# Nanobody contacts on a helical face of a Treponema RelE toxin

The surface covered by the nanobody was a largely helical face of a type II toxin-antitoxin system RelE family toxin from Treponema. It combined an aromatic patch, where a strand met a helix, with lysine, glutamine and aliphatic side chains. All structures and binding effects described here were computed, and none should be taken as an experimental result.

Target sequence: MTVVFAEKAKKEFLKLDKPVQKQIQIFIVKLQNMEDPRVSGKALGGNLAGMWRYRVGDYRLVCEIENDKILINNLFFAKPL

Starting nanobody: QVQLVESGGGLVQAGGSLRLACIASGRTSINGAMAWFRQAPGKEREFVAAIRWSGGSTYYGESVKGRFTISRDNAKNTVYLQMNRLKPEDTAVYFCAALGLAIVDISDDELYIFWGQGTQVTVSS

Modelled complex:
């Protein structure tokens, strides 16, 4: 699987502190090497049906998965708890 | 898991040449970059050179530009560092490292996620 950032998500990623960027990189490398990336994600419903959410620390990645690509559409901070 | 193994280090006279190799093993796809860093005793680790996995763009530290060449062989999962016109100040442990994403700062060692054990290069005066 190949992971790609949408421009909005890329801009949000580059604003993060270096340790957080590294943590997300490690997660993305793991995701790219999974046989089925859906097993470690949460399927979203409603208006976001067909999308997937991943948790990396306090951050969330919202993705589309098509063919051999995972497109990261959004990256955002989720409040603790 | 990714393992990075360096080879090709050794002792060489000033003005000489060495070629380092870094072999990436494992079933892990790396889509960012491969790089060389070096650390001399008592000094901070410094960026030497990097090559992007996609597109093959190359980057060099100022102290080695024009003397060192980074290249890769995708079929062998190997990255090379050709070091020419070696100087005593090039003496260091050379580390191979891998960056997971193409969009991060390629020269920042804090962002590299996989590291080799290092190979010693000693340049005698």
């Amino acid at each position: 699987m190949t992971v790609v950032f949408a421009e909005k998500a890329k801009k949000e990623f580059l604003k993060l502190d270096k340790p957080v960027q590294k943590q997300i990189q490690i997660f993305i490398v793991k995701l790219q090497n999974m046989e089925d990336p859906r097993v470690s994600g949460k399927a979203l419903g409603g208006n976001l049906a067909g999308m997937w959410r991943y948790r990396v620390g306090d951050y969330r990645l919202v993705c589309e998965i098509e063919n051999d690509k995972i497109l990261i559409n959004n990256l955002f901070f989720a409040k603790p708890l | 898991q990714v393992q990075l193994v360096e080879s090709g280090g050794g002792l060489v006279q000033a003005g000489g040449s060495l070629r380092l190799a870094c072999i990436a093993s494992g079933r892990t796809s790396i889509n960012g970059a491969m790089a060389w860093f070096r650390q001399a005793p008592g000094k901070e680790r410094e960026f030497v050179a990097a090559i992007r996995w996609s597109g093959g763009s190359t980057y060099y530290g100022e102290s080695v530009k024009g003397r060192f060449t980074i290249s890769r062989d995708n079929a062998k999962n190997t990255v090379y560092l050709q070091m020419n016109r070696l100087k005593p100040e090039d003496t260091a442990v050379y580390f191979c490292a891998a960056l997971g994403l193409a969009i991060v700062d390629i020269s920042d060692d804090e962002l590299y996620i996989f590291w080799g054990q290092g190979t010693q290069v000693t340049v005698s005066s």

Residues were numbered sequentially along each chain, not by an antibody scheme. Each step altered the baseline, meaning the best design up to that point.

## CDR3 at the aromatic patch and target K18

The first step, L101V in CDR3, had a positive predicted effect. The leucine had rested against target F5, F13, Q25 and I28. Valine gave up I28 but kept the other contacts, including a backbone hydrogen bond to Q25. A shorter, beta-branched side chain may have suited the loop, although the contacts alone did not explain the gain. V101 entered the baseline.

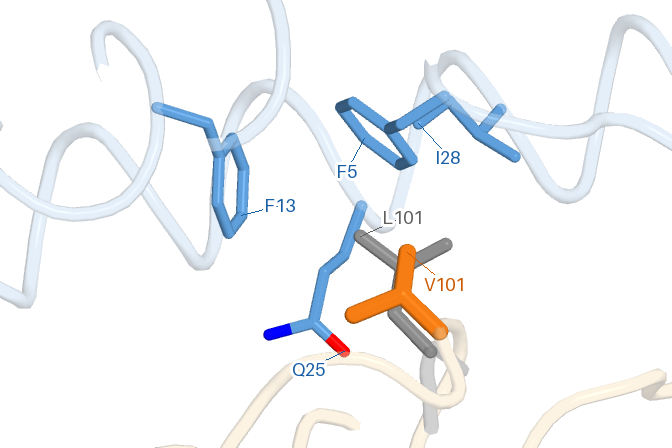
L101V beside target F5, F13, Q25 and I28, with the old side chain in gray, the new one in orange and target residues in blue. In every panel, a dashed line is a polar contact in that particular model; the description keeps to bonds found in a majority of the models.

For I103L/Y112S, the predicted effect was strongly negative. Binder I103 had lain against target F5, K10 and F13, while binder Y112 only grazed target K22. The variant could not be placed reliably, so altered branching at the patch and loss of the tyrosine ring both remained possible causes.

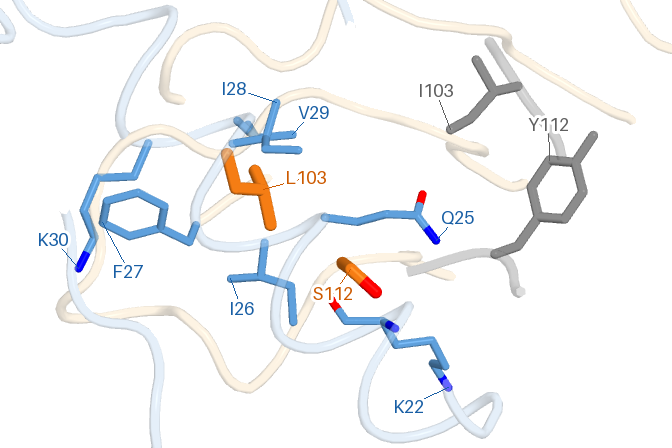
I103L/Y112S overlaid on the baseline pose, with target residues including K22, Q25 and I26.

V101E/E110Y also produced a large negative predicted effect, and its binding mode was uncertain. One replacement put a carboxylate where valine had met target F5 and F13, and the other removed the charge that paired with target K18. Either could plausibly have been costly.

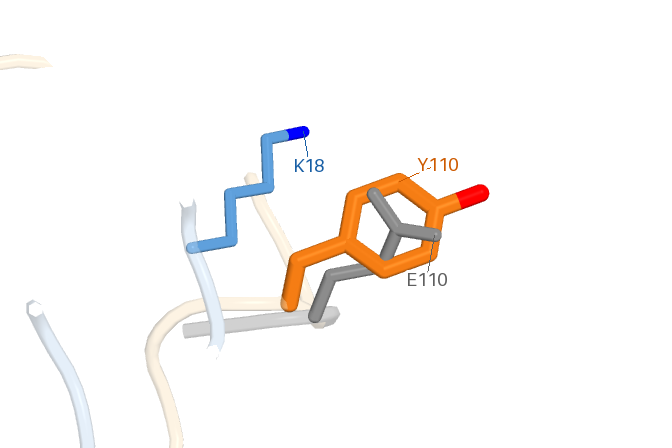
E110Y overlaid on the baseline pose beside target K18.

The next step combined V101F/V104S/L111Y/Y112H, with a strongly negative predicted effect. In the baseline, V101 sat on the aromatic patch and L111 against target K18 and Q21, whereas V104 and Y112 made only glancing contacts. No dependable complex emerged. The larger rings at 101 and 111 may have fitted poorly, but their effects could not be separated from the rest.

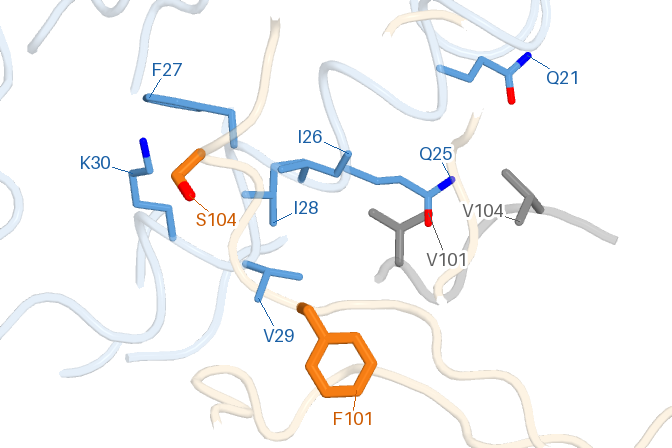
V101F/V104S overlaid on the baseline pose, with target residues including Q21, Q25 and I28.

## CDR1 and the flanks of CDR3

With T28I/L99M/E110K/I113L, the predicted effect was sharply negative. T28 in CDR1 had contacted target N33, binder L99 had brushed target Q25, and binder I113 had lain along target K22, Q25 and I26. The new contacts could not be established. E110K put a positive charge in place of a salt-bridge partner of target K18, making repulsion one candidate explanation.

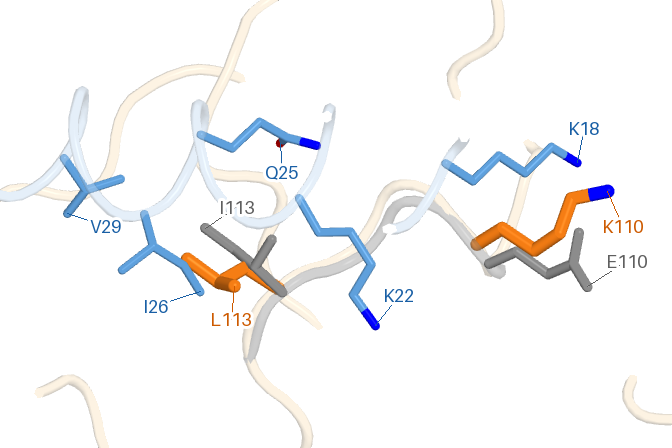
I113L/E110K overlaid on the baseline pose near target K18, K22, Q25, I26 and V29.

T28I/V104I had a negative predicted effect. Binder I104 settled against target F13, which valine had only skimmed, but binder position 28 lost steady contact with the target. Elsewhere in CDR1, the backbone hydrogen bond to target N33 passed from S29 to R27, and N31 traded its packing on target Q32 for a hydrogen bond to the backbone of target V3. This rearrangement may have outweighed any benefit at 104.

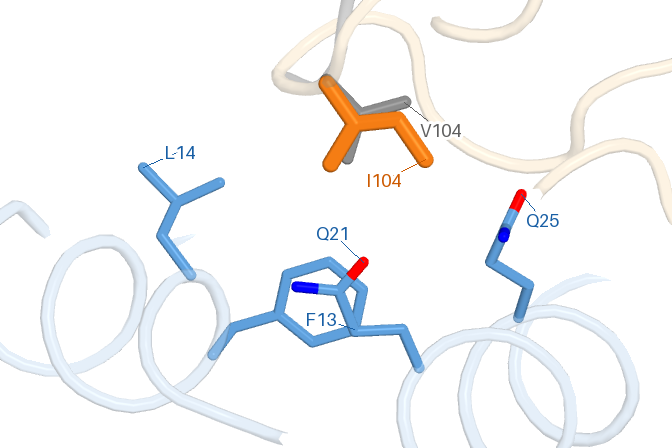
V104I beside target F13, L14, Q21 and Q25.

On its own, Y112R gave a strongly negative predicted effect and left the binding mode unresolved. The tyrosine's faint contact with target K22 did little to explain this. Its ring may have supported the shape of CDR3, or arginine may have been unwelcome near the target's lysines.

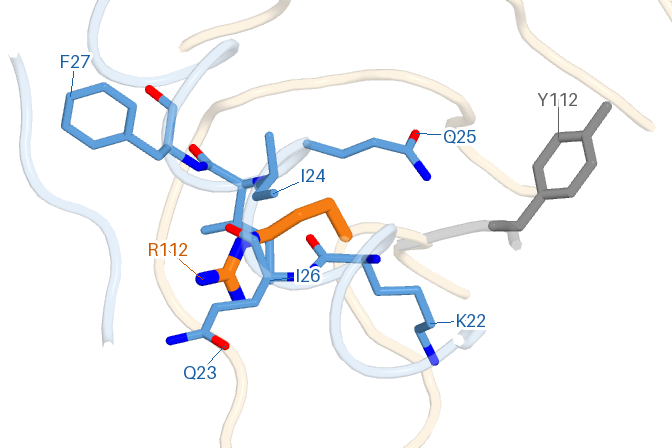
Y112R overlaid on the baseline pose along target K22 to F27.

The predicted effect of S29P/I103N/D108E/E110L was heavily negative. No reliable placement was found, but chemistry suggested several liabilities. Proline restricted a backbone that had hydrogen-bonded to target N33, and asparagine brought a polar amide to the aromatic patch. Among the acidic partners of target K18, the side chain at 108 was lengthened and the charge at 110 removed.

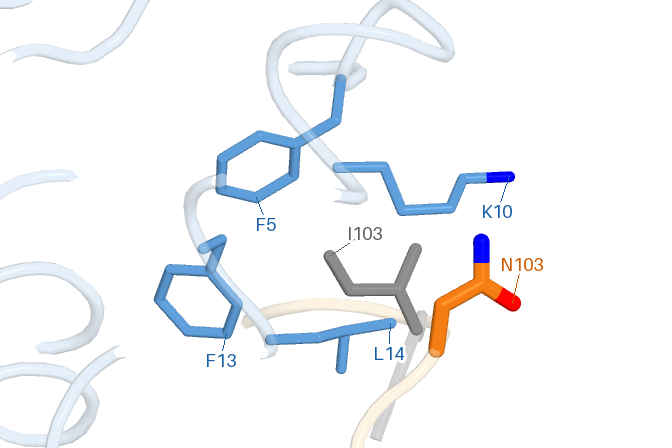
I103N beside target F5, K10, F13 and L14.

## CDR3 around target Q25

L111Y, tested alone, had a large negative predicted effect. Tyrosine preserved the contact with target K18 and the backbone hydrogen bond to target Q25, but no longer packed against target Q21. So modest a change did not fully account for the penalty, though the broad ring may have fitted this site less well than leucine.

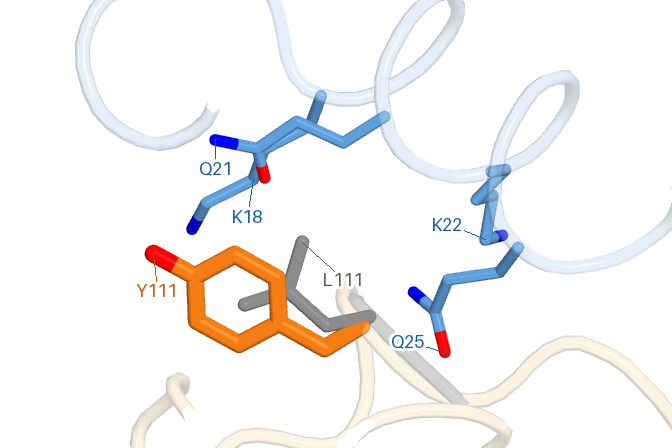
L111Y beside target K18, Q21, K22 and Q25.

A strongly negative predicted effect followed from G100H/I103E, whose position on the target remained uncertain. Binder G100 had hydrogen-bonded through its backbone to target Q25, and histidine added bulk at that close approach. Glutamate at 103 introduced a charge where isoleucine had met target F5, K10 and F13, probably a poor exchange beside the rings.

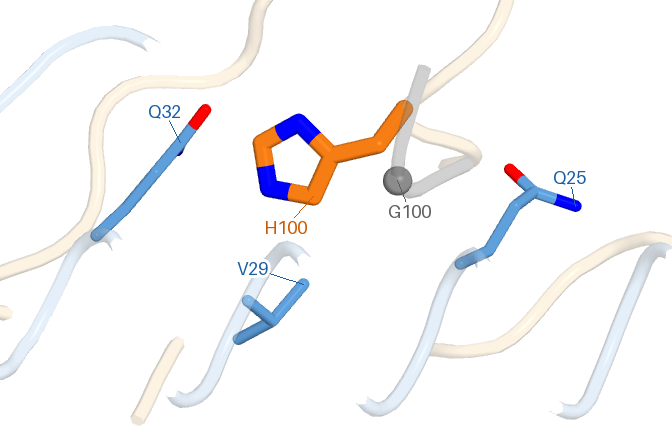
G100H beside target Q25, V29 and Q32.

For L99G/V101L/V104L/S107T, the predicted effect was again strongly negative. Binder L99 and V104 had touched the target only lightly, S107 had made no lasting contact, and V101L reversed the earlier favorable replacement. Without a trustworthy model of the complex, this step could not identify the cause.

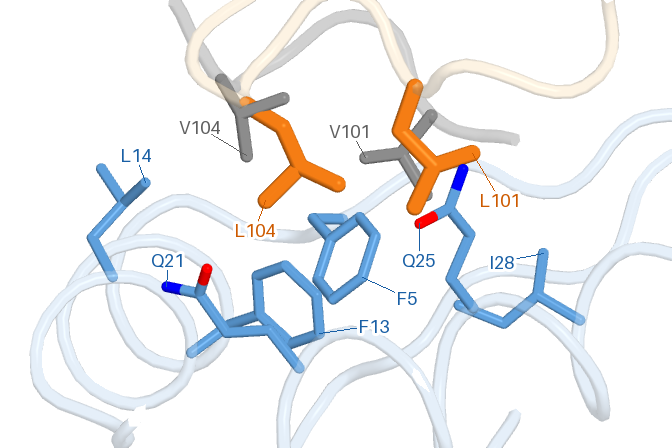
V101L/V104L beside target F5, F13, L14, Q21, Q25 and I28.

The single replacement G100K was enough for a severely negative predicted effect, with no dependable binding geometry. Together with the histidine variant, it suggested that the backbone bond to target Q25 relied on glycine's small size or conformational freedom.

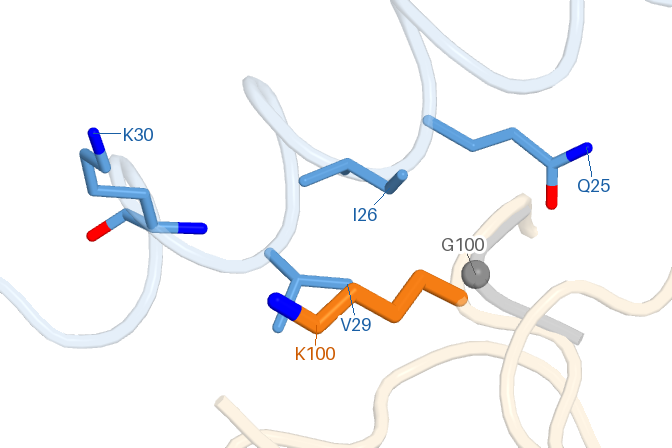
G100K overlaid on the baseline pose near target Q25, I26, V29 and K30.

V104L/S107T had a positive predicted effect and was carried forward. Where valine had skimmed target F13, L14 and Q21, the longer leucine packed against F13 and Q25. Binder T107, like serine, made no steady contact. Binder V101 reached target I28, binder I103 reached target L14, and binder S29 gained a backbone hydrogen bond to target Q32. In exchange, V101 lost its backbone bond to Q25 and binder L111 its packing on Q21.

Fuller coverage of the hydrophobic patch was a plausible reason, although neither replacement was tested alone. Because both had appeared in L99G/V101L/V104L/S107T, that earlier penalty probably involved L99G, V101L or their combination.

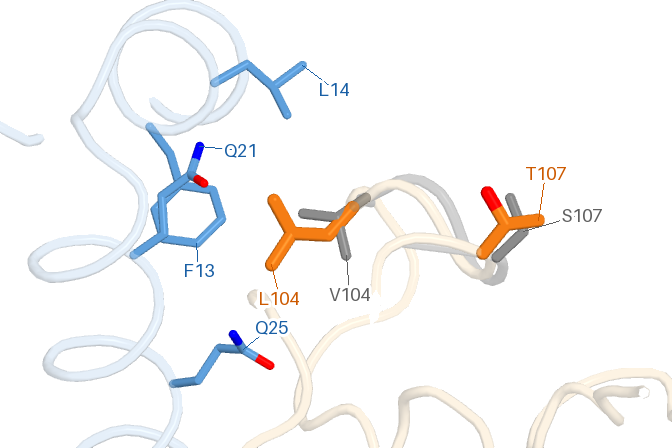
V104L/S107T with target F13, L14, Q21 and Q25.

## The CDR1 edge and the hydrophobic center

The predicted effect of S29F/N31L/W53L/I106V was positive, and all four replacements joined the baseline. Binder position 29 exchanged backbone hydrogen bonds to target Q32 and N33 for packing against target V29 and N33. Binder L31 gave up asparagine's hold on Q32 and only brushed V29, but neighboring I30 now packed against Q32 and hydrogen-bonded to it through the backbone. Binder I103 lost contact with target L14.

Positions 53, in CDR2, and 106 had no steady target contact before or after. The reorganized CDR1, with its added nonpolar surface, was therefore the likelier source of the gain, though no single replacement could be credited.

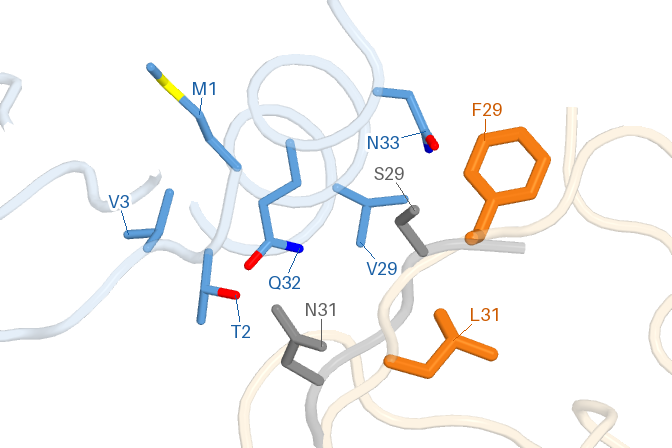
S29F/N31L beside target M1, T2, V3, V29, Q32 and N33.

V101N/I113N carried a strongly negative predicted effect. Binder V101 had contacted target F5, F13, Q25 and I28, and binder I113 had contacted target K22, Q25 and I26. The variant could not be positioned with confidence, perhaps because burying amides at these sites would cost hydration without supplying good hydrogen bonds.

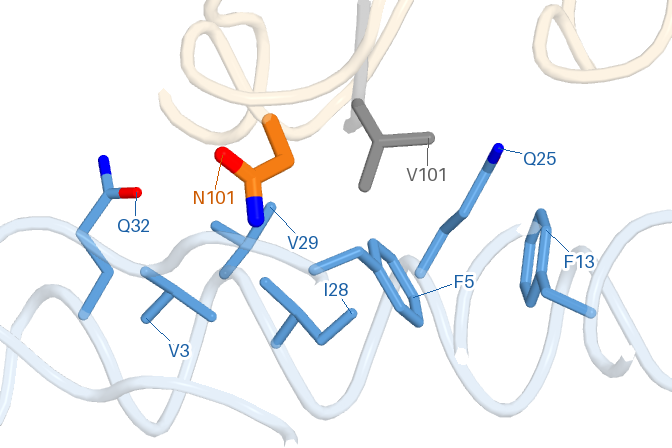
V101N among target residues including F5, F13, Q25 and I28.

With R27K/I30Y/I103L/I113Y, the predicted effect was strongly negative and the new contacts were undetermined. Binder R27 had scarcely met target N33, but I30 had engaged target Q32, I103 the aromatic patch and I113 the helix around target I26. The tyrosines may have been too bulky. I103L had also appeared in an earlier unfavorable variant, though never alone.

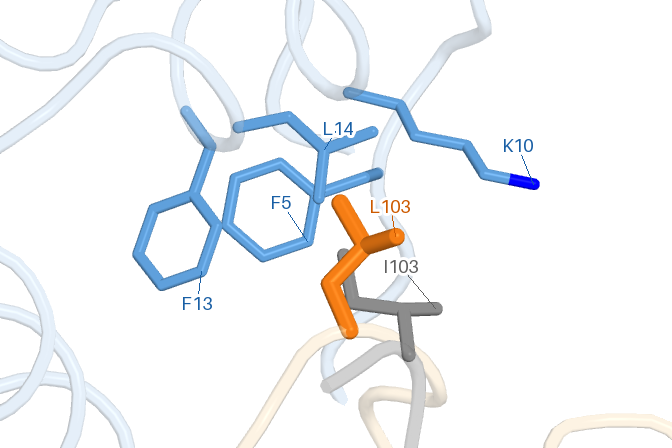
I103L beside target F5, K10, F13 and L14.

## The interface as a whole

The best design carried S29F/N31L/W53L/L101V/V104L/I106V/S107T. Relative to the start, the combined predicted effect was strongly positive, and the interface was modelled with confidence.

Final nanobody: QVQLVESGGGLVQAGGSLRLACIASGRTFILGAMAWFRQAPGKEREFVAAIRLSGGSTYYGESVKGRFTISRDNAKNTVYLQMNRLKPEDTAVYFCAALGVAILDVTDDELYIFWGQGTQVTVSS

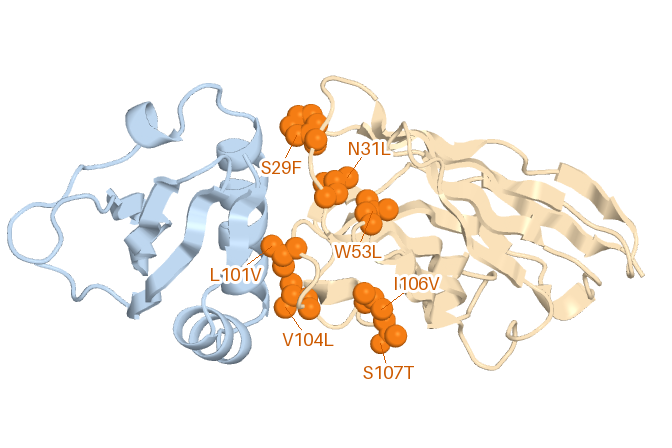
The final complex, with the target in pale blue, the binder in pale orange and side chains that differ from the start as orange spheres.

The predictions favored aliphatic CDR3 side chains over the patch around target F5 and F13: valine at 101, isoleucine at 103 and leucine at 104. Along the helix, the preferred design retained backbone hydrogen bonds from binder G100 and L111 to target Q25, with hydrophobic packing from I113 and F114. Acidic residues at 108 and 110 paired with target K18, while aromatic F29 and aliphatic I30 in CDR1 covered target V29, Q32 and N33.

The replacements most clearly disfavored were lysine at 100, tyrosine at 111 and arginine at 112, each tested alone. Less directly, the combined steps argued against polar or charged side chains at 101, 103 and 113, and against removing the negative charge at 110.